Client: The target is a putative lipoprotein from Pseudomonadota, possibly a single domain of it.

Target sequence: MRSKILSIACLGGISITAHAQVACPSGWIPYSATSCGPAPRTQAAPTQQAPTFSLATTWGAIATDGVKGVLGTAVGGESERGAARTAMADCQAKGGATCKVQLTYSNGCGAMIVGSKGFSTAGAGTREEAIQKGMAICQTDGDTACRLYYTDCSLPKSAR

Starting nanobody, numbered sequentially: EVQLVESGGGLVQPGGSLRLSCAASGGTLSKSQVGWFRQAPGKEREFVAAIDVEEGTTAYADSVKGRFTISADNSKNTAYLQMNSLKPEDTAVYYCAKERGVGLLDWGQGTLVTVSS

Co-folded model of the target and the binder:
């Protein structure tokens, strides 16, 4: 069976010169008008990539009424102000009358340390760091019997 | 250790006034909450008033609201309870307390207030 003849159309007027390219083996590309080489290694399509996601900041707070002995707390708040309001409301719901926000913190942990003369609060990226910062404040203030009273964490979470 | 000394208690007629003082030594009130409590014979100690000395926020028990005023003077390291329109039901030993942390209080020895004809 006769193969169809490839017709080359020559157009007058405007000349587009096409150079003959060297015929390359399957999977090879021309490196020049007279040579072939293997195709450059393209990056394989990613076999697997963990889905990208953003982490949303979360807020925690500590509020106290020291006279009535009430602790109000919040974690997982969407804003600093929201976490503070939640901790204040929690303190008031537990019977606090002079509730006060002592600490707000984000994407980390908070701690409250009590001693014989007073208390301290601190926030840090980890529970251990928050506790250590609170203990250092308690000791630097010349307090004694410094001990952990409360700690919790409000860590970043997946944004949808 | 903080020491608290109450003064200003005594005998007063109904409708009268008293001013209690709570002088602190061995520590400052300026970064603390300070409260007044009272205990009548045969009753549990009850909350009367509190002040956050740093923020100036105050709170009162319903039974005294409008009649009692808590205040503090940082230059004298002293808290006060102004008691007006006193009633026989206000008869009690009044205690000053300074916070050290949530529910940890330094207490004074108390001052007796007697409201009687």
């Amino acid at each position: 069976m006769r193969s169809k003849i490839l017709s080359i159309a020559c157009l007058g007027g405007i000349s587009i010169t096409a150079h003959a390219q060297v015929a390359c083996p399957s999977g090879w590309i021309p490196y020049s008008a007279t040579s072939c080489g293997p195709a450059p290694r393209t990056q394989a399509a990613p076999t697997q990539q963990a889905p990208t996601f953003s982490l949303a900041t979360t807020w925690g707070a500590i509020a106290t009424d020291g006279v009535k002995g009430v602790l109000g707390t919040a974690v997982g708040g969407e804003s600093e102000r929201g976490a503070a309001r939640t901790a204040m409301a929690d303190c008031q719901a537990k019977g606090g009358a002079t509730c006060k926000v002592q600490l707000t913190y984000s994407n980390g942990c908070g701690a409250m340390i009590v001693g014989s003369k007073g208390f301290s609060t601190a926030g840090a990226g980890t529970r251990e760091e928050a506790i250590q910062k609170g203990m250092a404040i308690c000791q630097t203030d010349g307090d004694t019997a410094c001990r952990l009273y409360y700690t919790d964490c409000s860590l970043p979470k997946s944004a949808r | 250790e903080v020491q608290l000394v109450e003064s200003g208690g005594g005998l007063v007629q109904p409708g009268g006034s008293l001013r209690l003082s709570c002088a602190a030594s061995g520590g400052t009130l300026s970064k603390s909450q300070v409260g007044w409590f009272r205990q009548a014979p045969g009753k549990e100690r009850e909350f009367v008033a509190a002040i956050d000395v740093e923020e100036g926020t105050t709170a009162y028990a319903d039974s005294v609201k409008g009649r009692f005023t808590i205040s503090a003077d940082n230059s004298k390291n002293t808290a006060y309870l102004q008691m007006n329109s006193l009633k026989p039901e206000d008869t009690a030993v009044y205690y000053c307390a300074k916070e050290r942390g949530v529910g940890l209080l330094d207490w004074g020895q108390g001052t007796l207030v007697t409201v009687s004809s």

Consultant: All structures and outcomes here are computed predictions, untested by experiment.

Client: What does A59R+R100L+L105W do? In the nanobody, A59 rests on target A97 and L105 on target V67, while R100 lies against target S116 and K117 and hydrogen-bonds to the S116 and F119 backbones.

Consultant: It is predicted to be very harmful, leaving no reliable binding mode. Lost arginine contacts or added bulk could be responsible, but the mutations can't be separated.

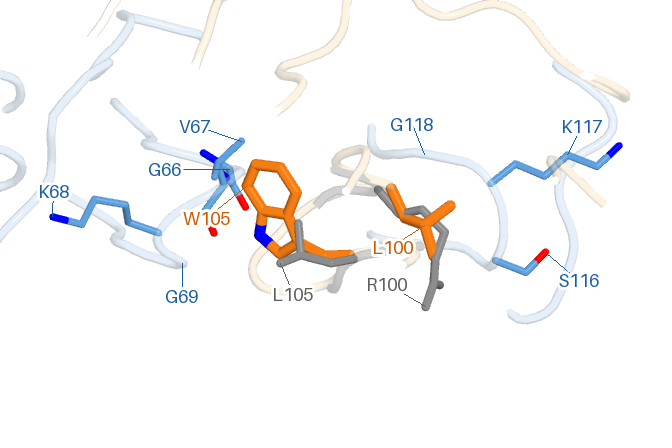
R100L+L105W overlaid on the starting pose near target V67, S116 and K117, with old side chains gray, new ones orange and target residues blue. Only one of the repeated predictions is pictured each time, with dashes for its possible hydrogen bonds; the description keeps to bonds found in a majority of the models.

Client: And L104Y? This CDR3 leucine touches target V114.

Consultant: That is predicted to be harmless, with no real gain. Tyrosine keeps the V114 contact, perhaps doing the same job, though nanobody D52 loses its salt bridge to target K100. The starting design remains the template, the best so far, on which each mutant is built.

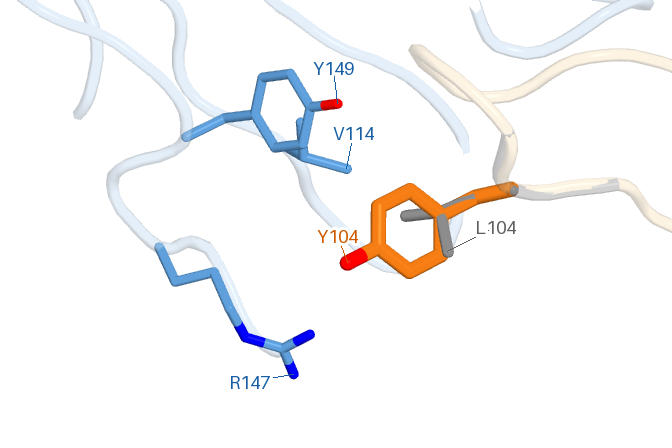
L104Y beside target V114, R147 and Y149.

Client: What about G101R, where the CDR3 glycine only grazes target G66, M112, V114 and F119?

Consultant: It is predicted to destabilize the complex severely, and no dependable pose emerges. A long, charged side chain probably fits poorly beside this largely nonpolar patch.

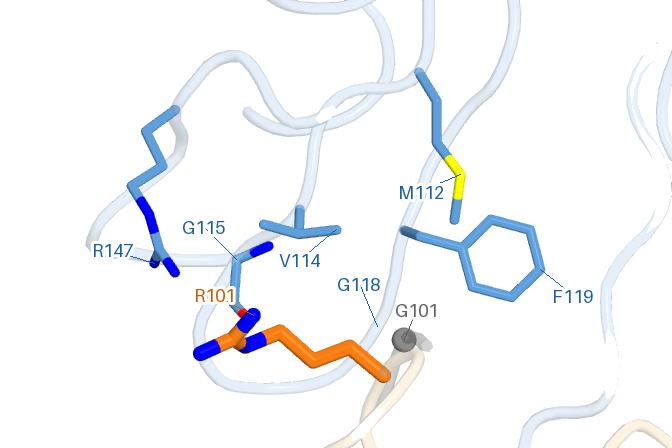
G101R near target M112, V114 and F119.

Client: G103P replaces a glycine whose backbone hydrogen-bonds to that of target G66. How does it fare?

Consultant: This mutant is predicted to boost binding and becomes the template. Proline gives up that bond and sits against target Y149, while nanobody L104 leaves target V114. The new packing, or a stiffer loop, may outweigh those losses.

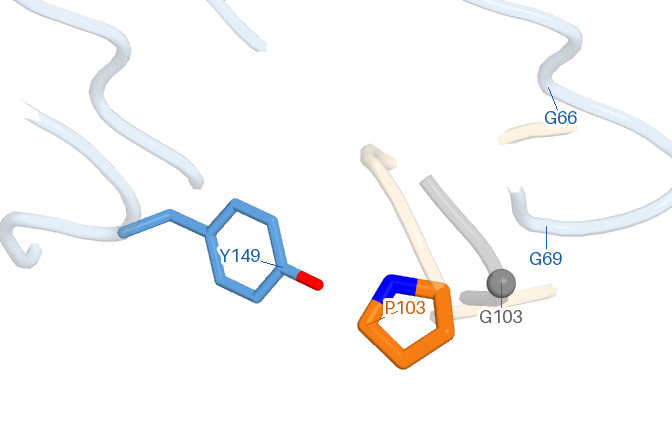
G103P with target G66, G69 and Y149.

Client: Next is E99P+L104P+L105I. In CDR3, E99 touches target G66, L104 skims target G66, V114 and R147, and L105 meets target V67.

Consultant: Together they are predicted to diminish binding sharply, with no credible pose. Two extra prolines may distort the loop, although no single mutation can be blamed.

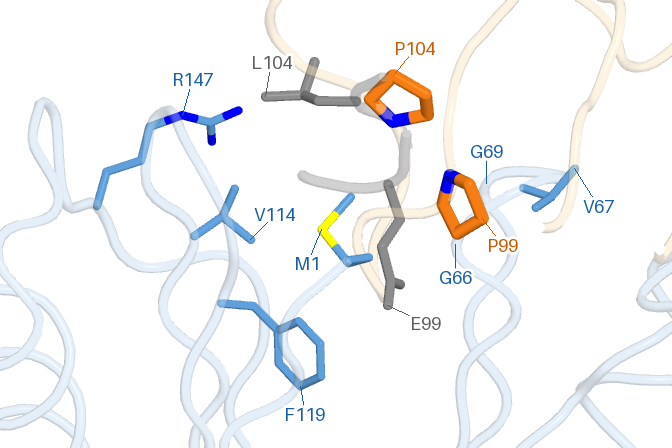
E99P+L104P near target G66, V67 and V114.

Client: How about D52W+G101N+L105I? D52 in CDR2 forms a salt bridge with target K100, G101 brushes target M112, V114 and F119, and L105 contacts target V67.

Consultant: The combination is predicted to be very harmful, and its placement is uncertain. Tryptophan cannot keep the salt bridge, but either of the other mutations could also contribute.

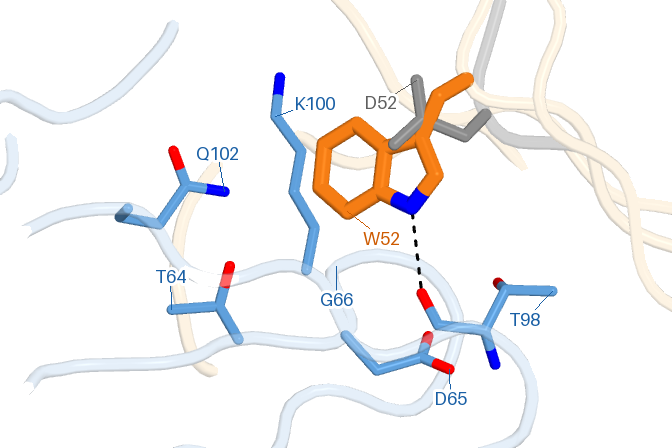
D52W near target T98 and K100.

Client: What happens with G101S, at that same glycine beside target M112, V114 and F119?

Consultant: It is predicted to destabilize the complex. Serine hydrogen-bonds to the target G115 backbone and touches G118, and nanobody Q33 gains packing on target T98. However, nanobody K98 and R100 lose hydrogen bonds to the backbones of target K117 and F119, respectively, and P103 leaves target Y149. The exchange seems unfavorable in this loop, so glycine stays.

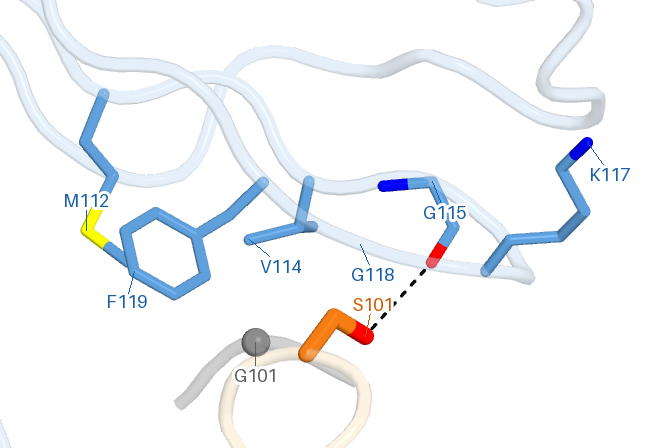
G101S near target G115, G118 and F119.

Client: And V102F? The CDR3 valine sits among target T64, G69, V70, M112 and Y149.

Consultant: Phenylalanine is predicted to be helpful and joins the template. It keeps those contacts and adds target G66, L71, V114 and F119, suggesting that the ring better fills a hydrophobic pocket. Nanobody F47 also reaches target A97, and P103 shifts from target Y149 to G69, though the K98 and R100 hydrogen bonds to target K117 and F119 disappear.

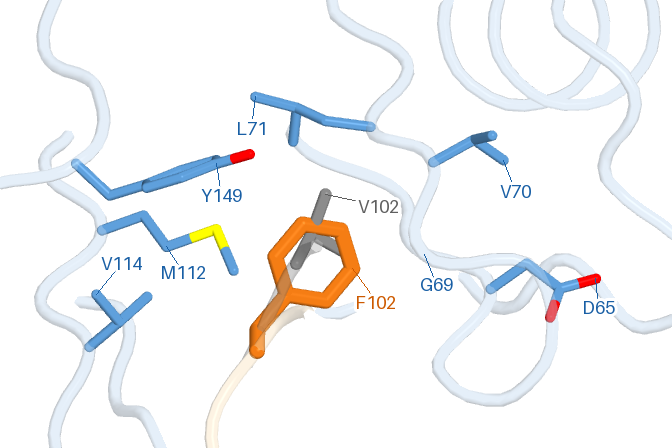
V102F among target V70, L71, M112, V114 and Y149.

Client: Then F102K, replacing the ring that touches target L71, M112, F119 and their neighbors?

Consultant: Lysine is predicted to diminish binding drastically, with no convincing pose. Burying a charge where valine and phenylalanine both fit is probably costly.

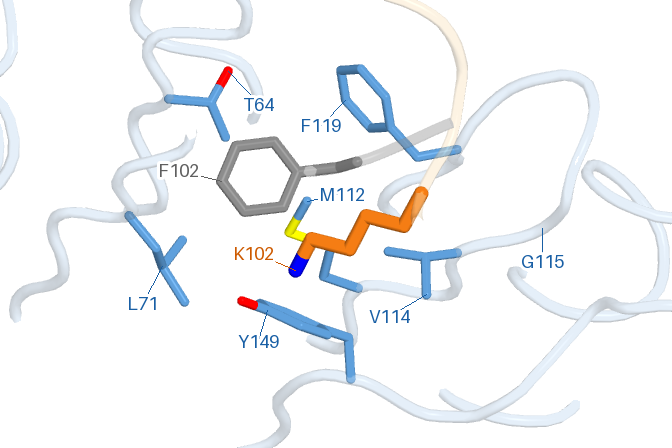
F102K overlaid on the template's pose among target L71, M112, F119 and Y149.

Client: What of G35I+A50G+G101S? Nanobody G35 grazes target V67, A50 packs against it, and G101 now lightly touches target G115 through G118.

Consultant: This mutant is predicted to be very harmful and has no reliable pose. Isoleucine might crowd target V67, and glycine removes a methyl group beside it, but this mutant alone can't identify the cause.

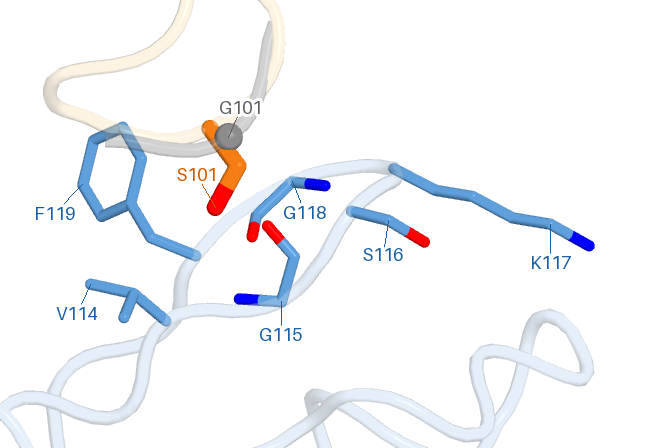
G101S overlaid on the template's pose beside target G115 through G118.

Client: Does E55D matter? The CDR2 glutamate lies against target K100 and forms a salt bridge with it.

Consultant: It is predicted to leave binding about the same, so the template stands. The shorter aspartate hardly reaches target K100, suggesting this bridge is dispensable.

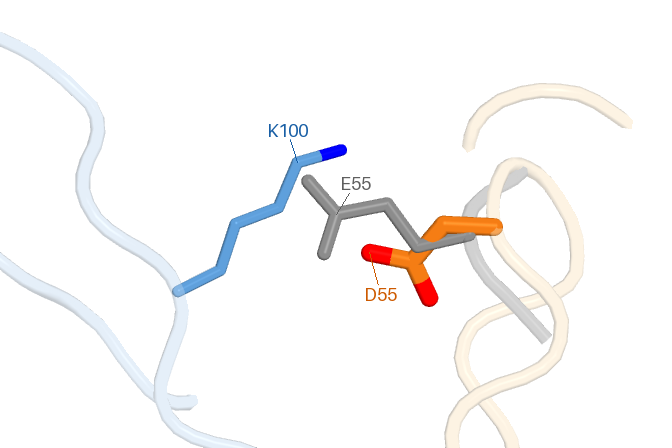
E55D beside target K100.

Client: What about G101S alone on this template, where the glycine skims target G115 through G118?

Consultant: Here it is predicted to stabilize the complex, and it is kept. Serine hydrogen-bonds to the backbones of target G115 and G118 and packs against G118. Nanobody F102 loses target G66 and V114, and P103 loosens from target G69.

The reversal may arise because serine now makes an extra bond, and the K98 and R100 bonds it cost earlier were already gone. It also points to G35I or A50G as the trouble in the preceding triple mutant.

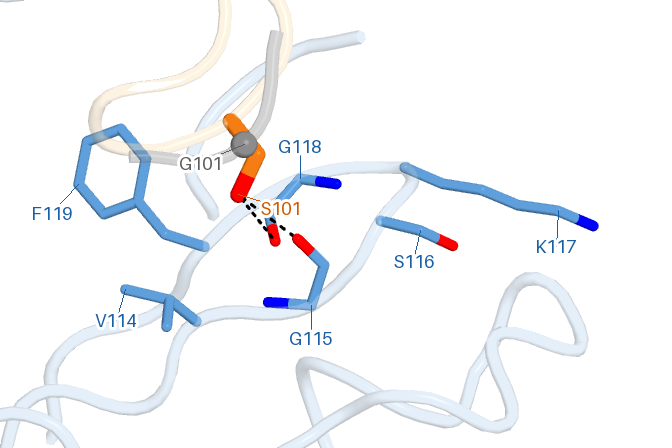
G101S beside target G115 and G118.

Client: And E55D with that serine present? E55 now touches target K100 without a salt bridge.

Consultant: Again it is predicted to be harmless, without improving on the template. Aspartate makes only faint contact with target K100, so little seems to depend on that packing.

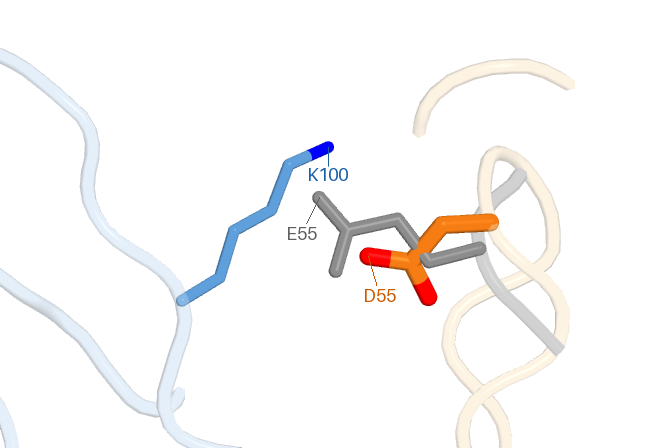
E55D near target K100.

Client: How does E55D+T57V+P103K fare? Nanobody E55 touches target K100, while T57 and P103 only graze target T98 and G69, respectively.

Consultant: It is predicted to boost binding, and all three mutations enter the template. K103 packs against target G69, F102 regains target V114, and L104 meets target S116. D55 and V57 scarcely touch the target. Since E55D alone changed little, P103K is a plausible contributor, but it is not separated from T57V.

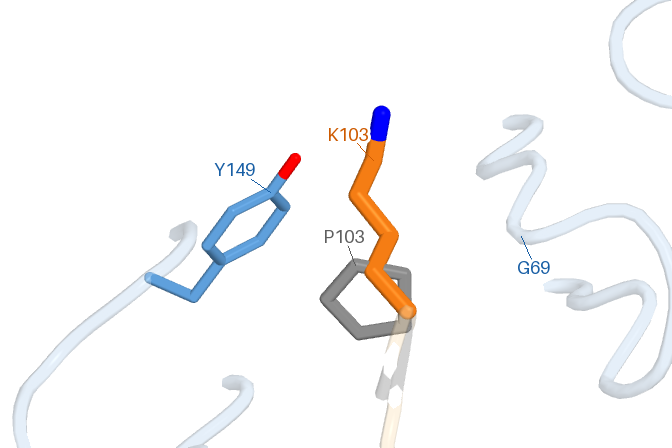
P103K near target G69 and Y149.

Client: What does S101F do? The serine hydrogen-bonds to the target G115 and G118 backbones.

Consultant: It is predicted to destabilize the complex greatly, leaving no trustworthy pose. Phenylalanine lacks the hydroxyl and is probably too large here, as arginine may have been.

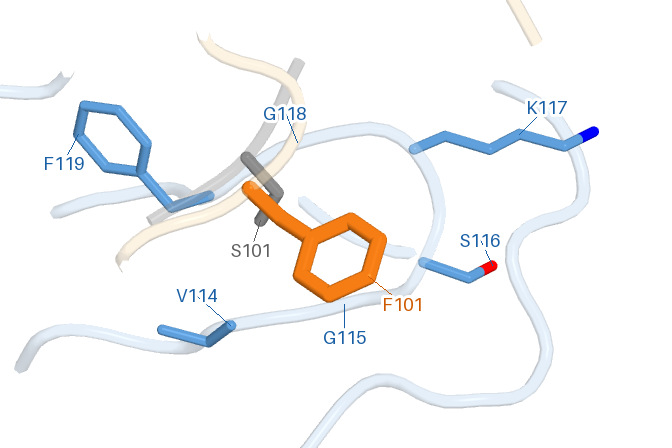
S101F near target G115, G118 and F119.

Client: And S101P, at the same serine bonded to target G115 and G118?

Consultant: Proline is predicted to be very harmful too, with no settled pose. Though small, it cannot donate a hydrogen bond and may force an unsuitable bend that glycine and serine avoid.

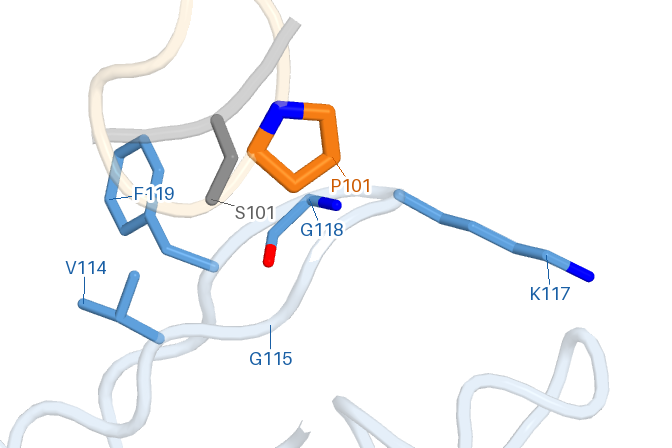
S101P overlaid on the template's pose near target G115 and G118.

Client: Which design is best overall?

Consultant: The one carrying E55D+T57V+G101S+V102F+G103K. It is predicted to bind far better than the start, with a confidently modelled interface.

Final sequence: EVQLVESGGGLVQPGGSLRLSCAASGGTLSKSQVGWFRQAPGKEREFVAAIDVEDGVTAYADSVKGRFTISADNSKNTAYLQMNSLKPEDTAVYYCAKERSFKLLDWGQGTLVTVSS

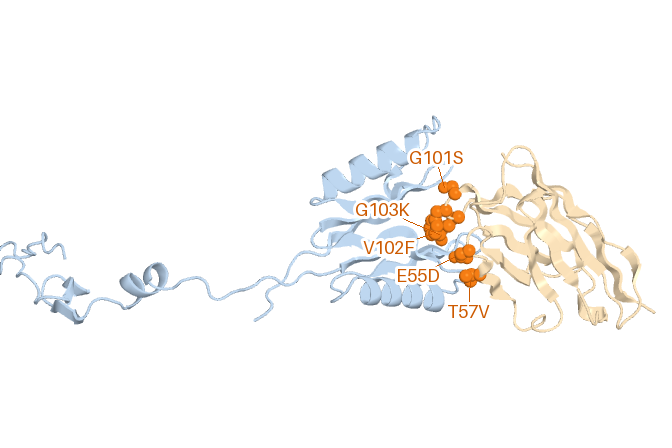
The final complex, with the target pale blue, the nanobody pale orange and side chains that differ from the start as orange spheres.

Client: So what does this target want from a binder?

Consultant: The predictions favor a large hydrophobic side chain at nanobody position 102, with phenylalanine filling the pocket around target V70, L71, M112, V114, F119 and Y149. Position 101 should be small, and serine, bonding to the target G115 and G118 backbones, is preferred once F102 is present. Position 103 accepts proline or, in the final combination, lysine against target G69.

The best design also keeps nanobody F37, F47 and A50 around target V67, Q33 hydrogen-bonding to target G66, V67 and T98, and the acidic D52 and E54 paired with target K100, though none of these was mutated alone. Position 55 takes either acid.

The predictions argue against lysine at 102 and bulky residues or proline at 101. Less certainly, they disfavor reshaping the surface around target V67 or adding prolines at 99 and 104.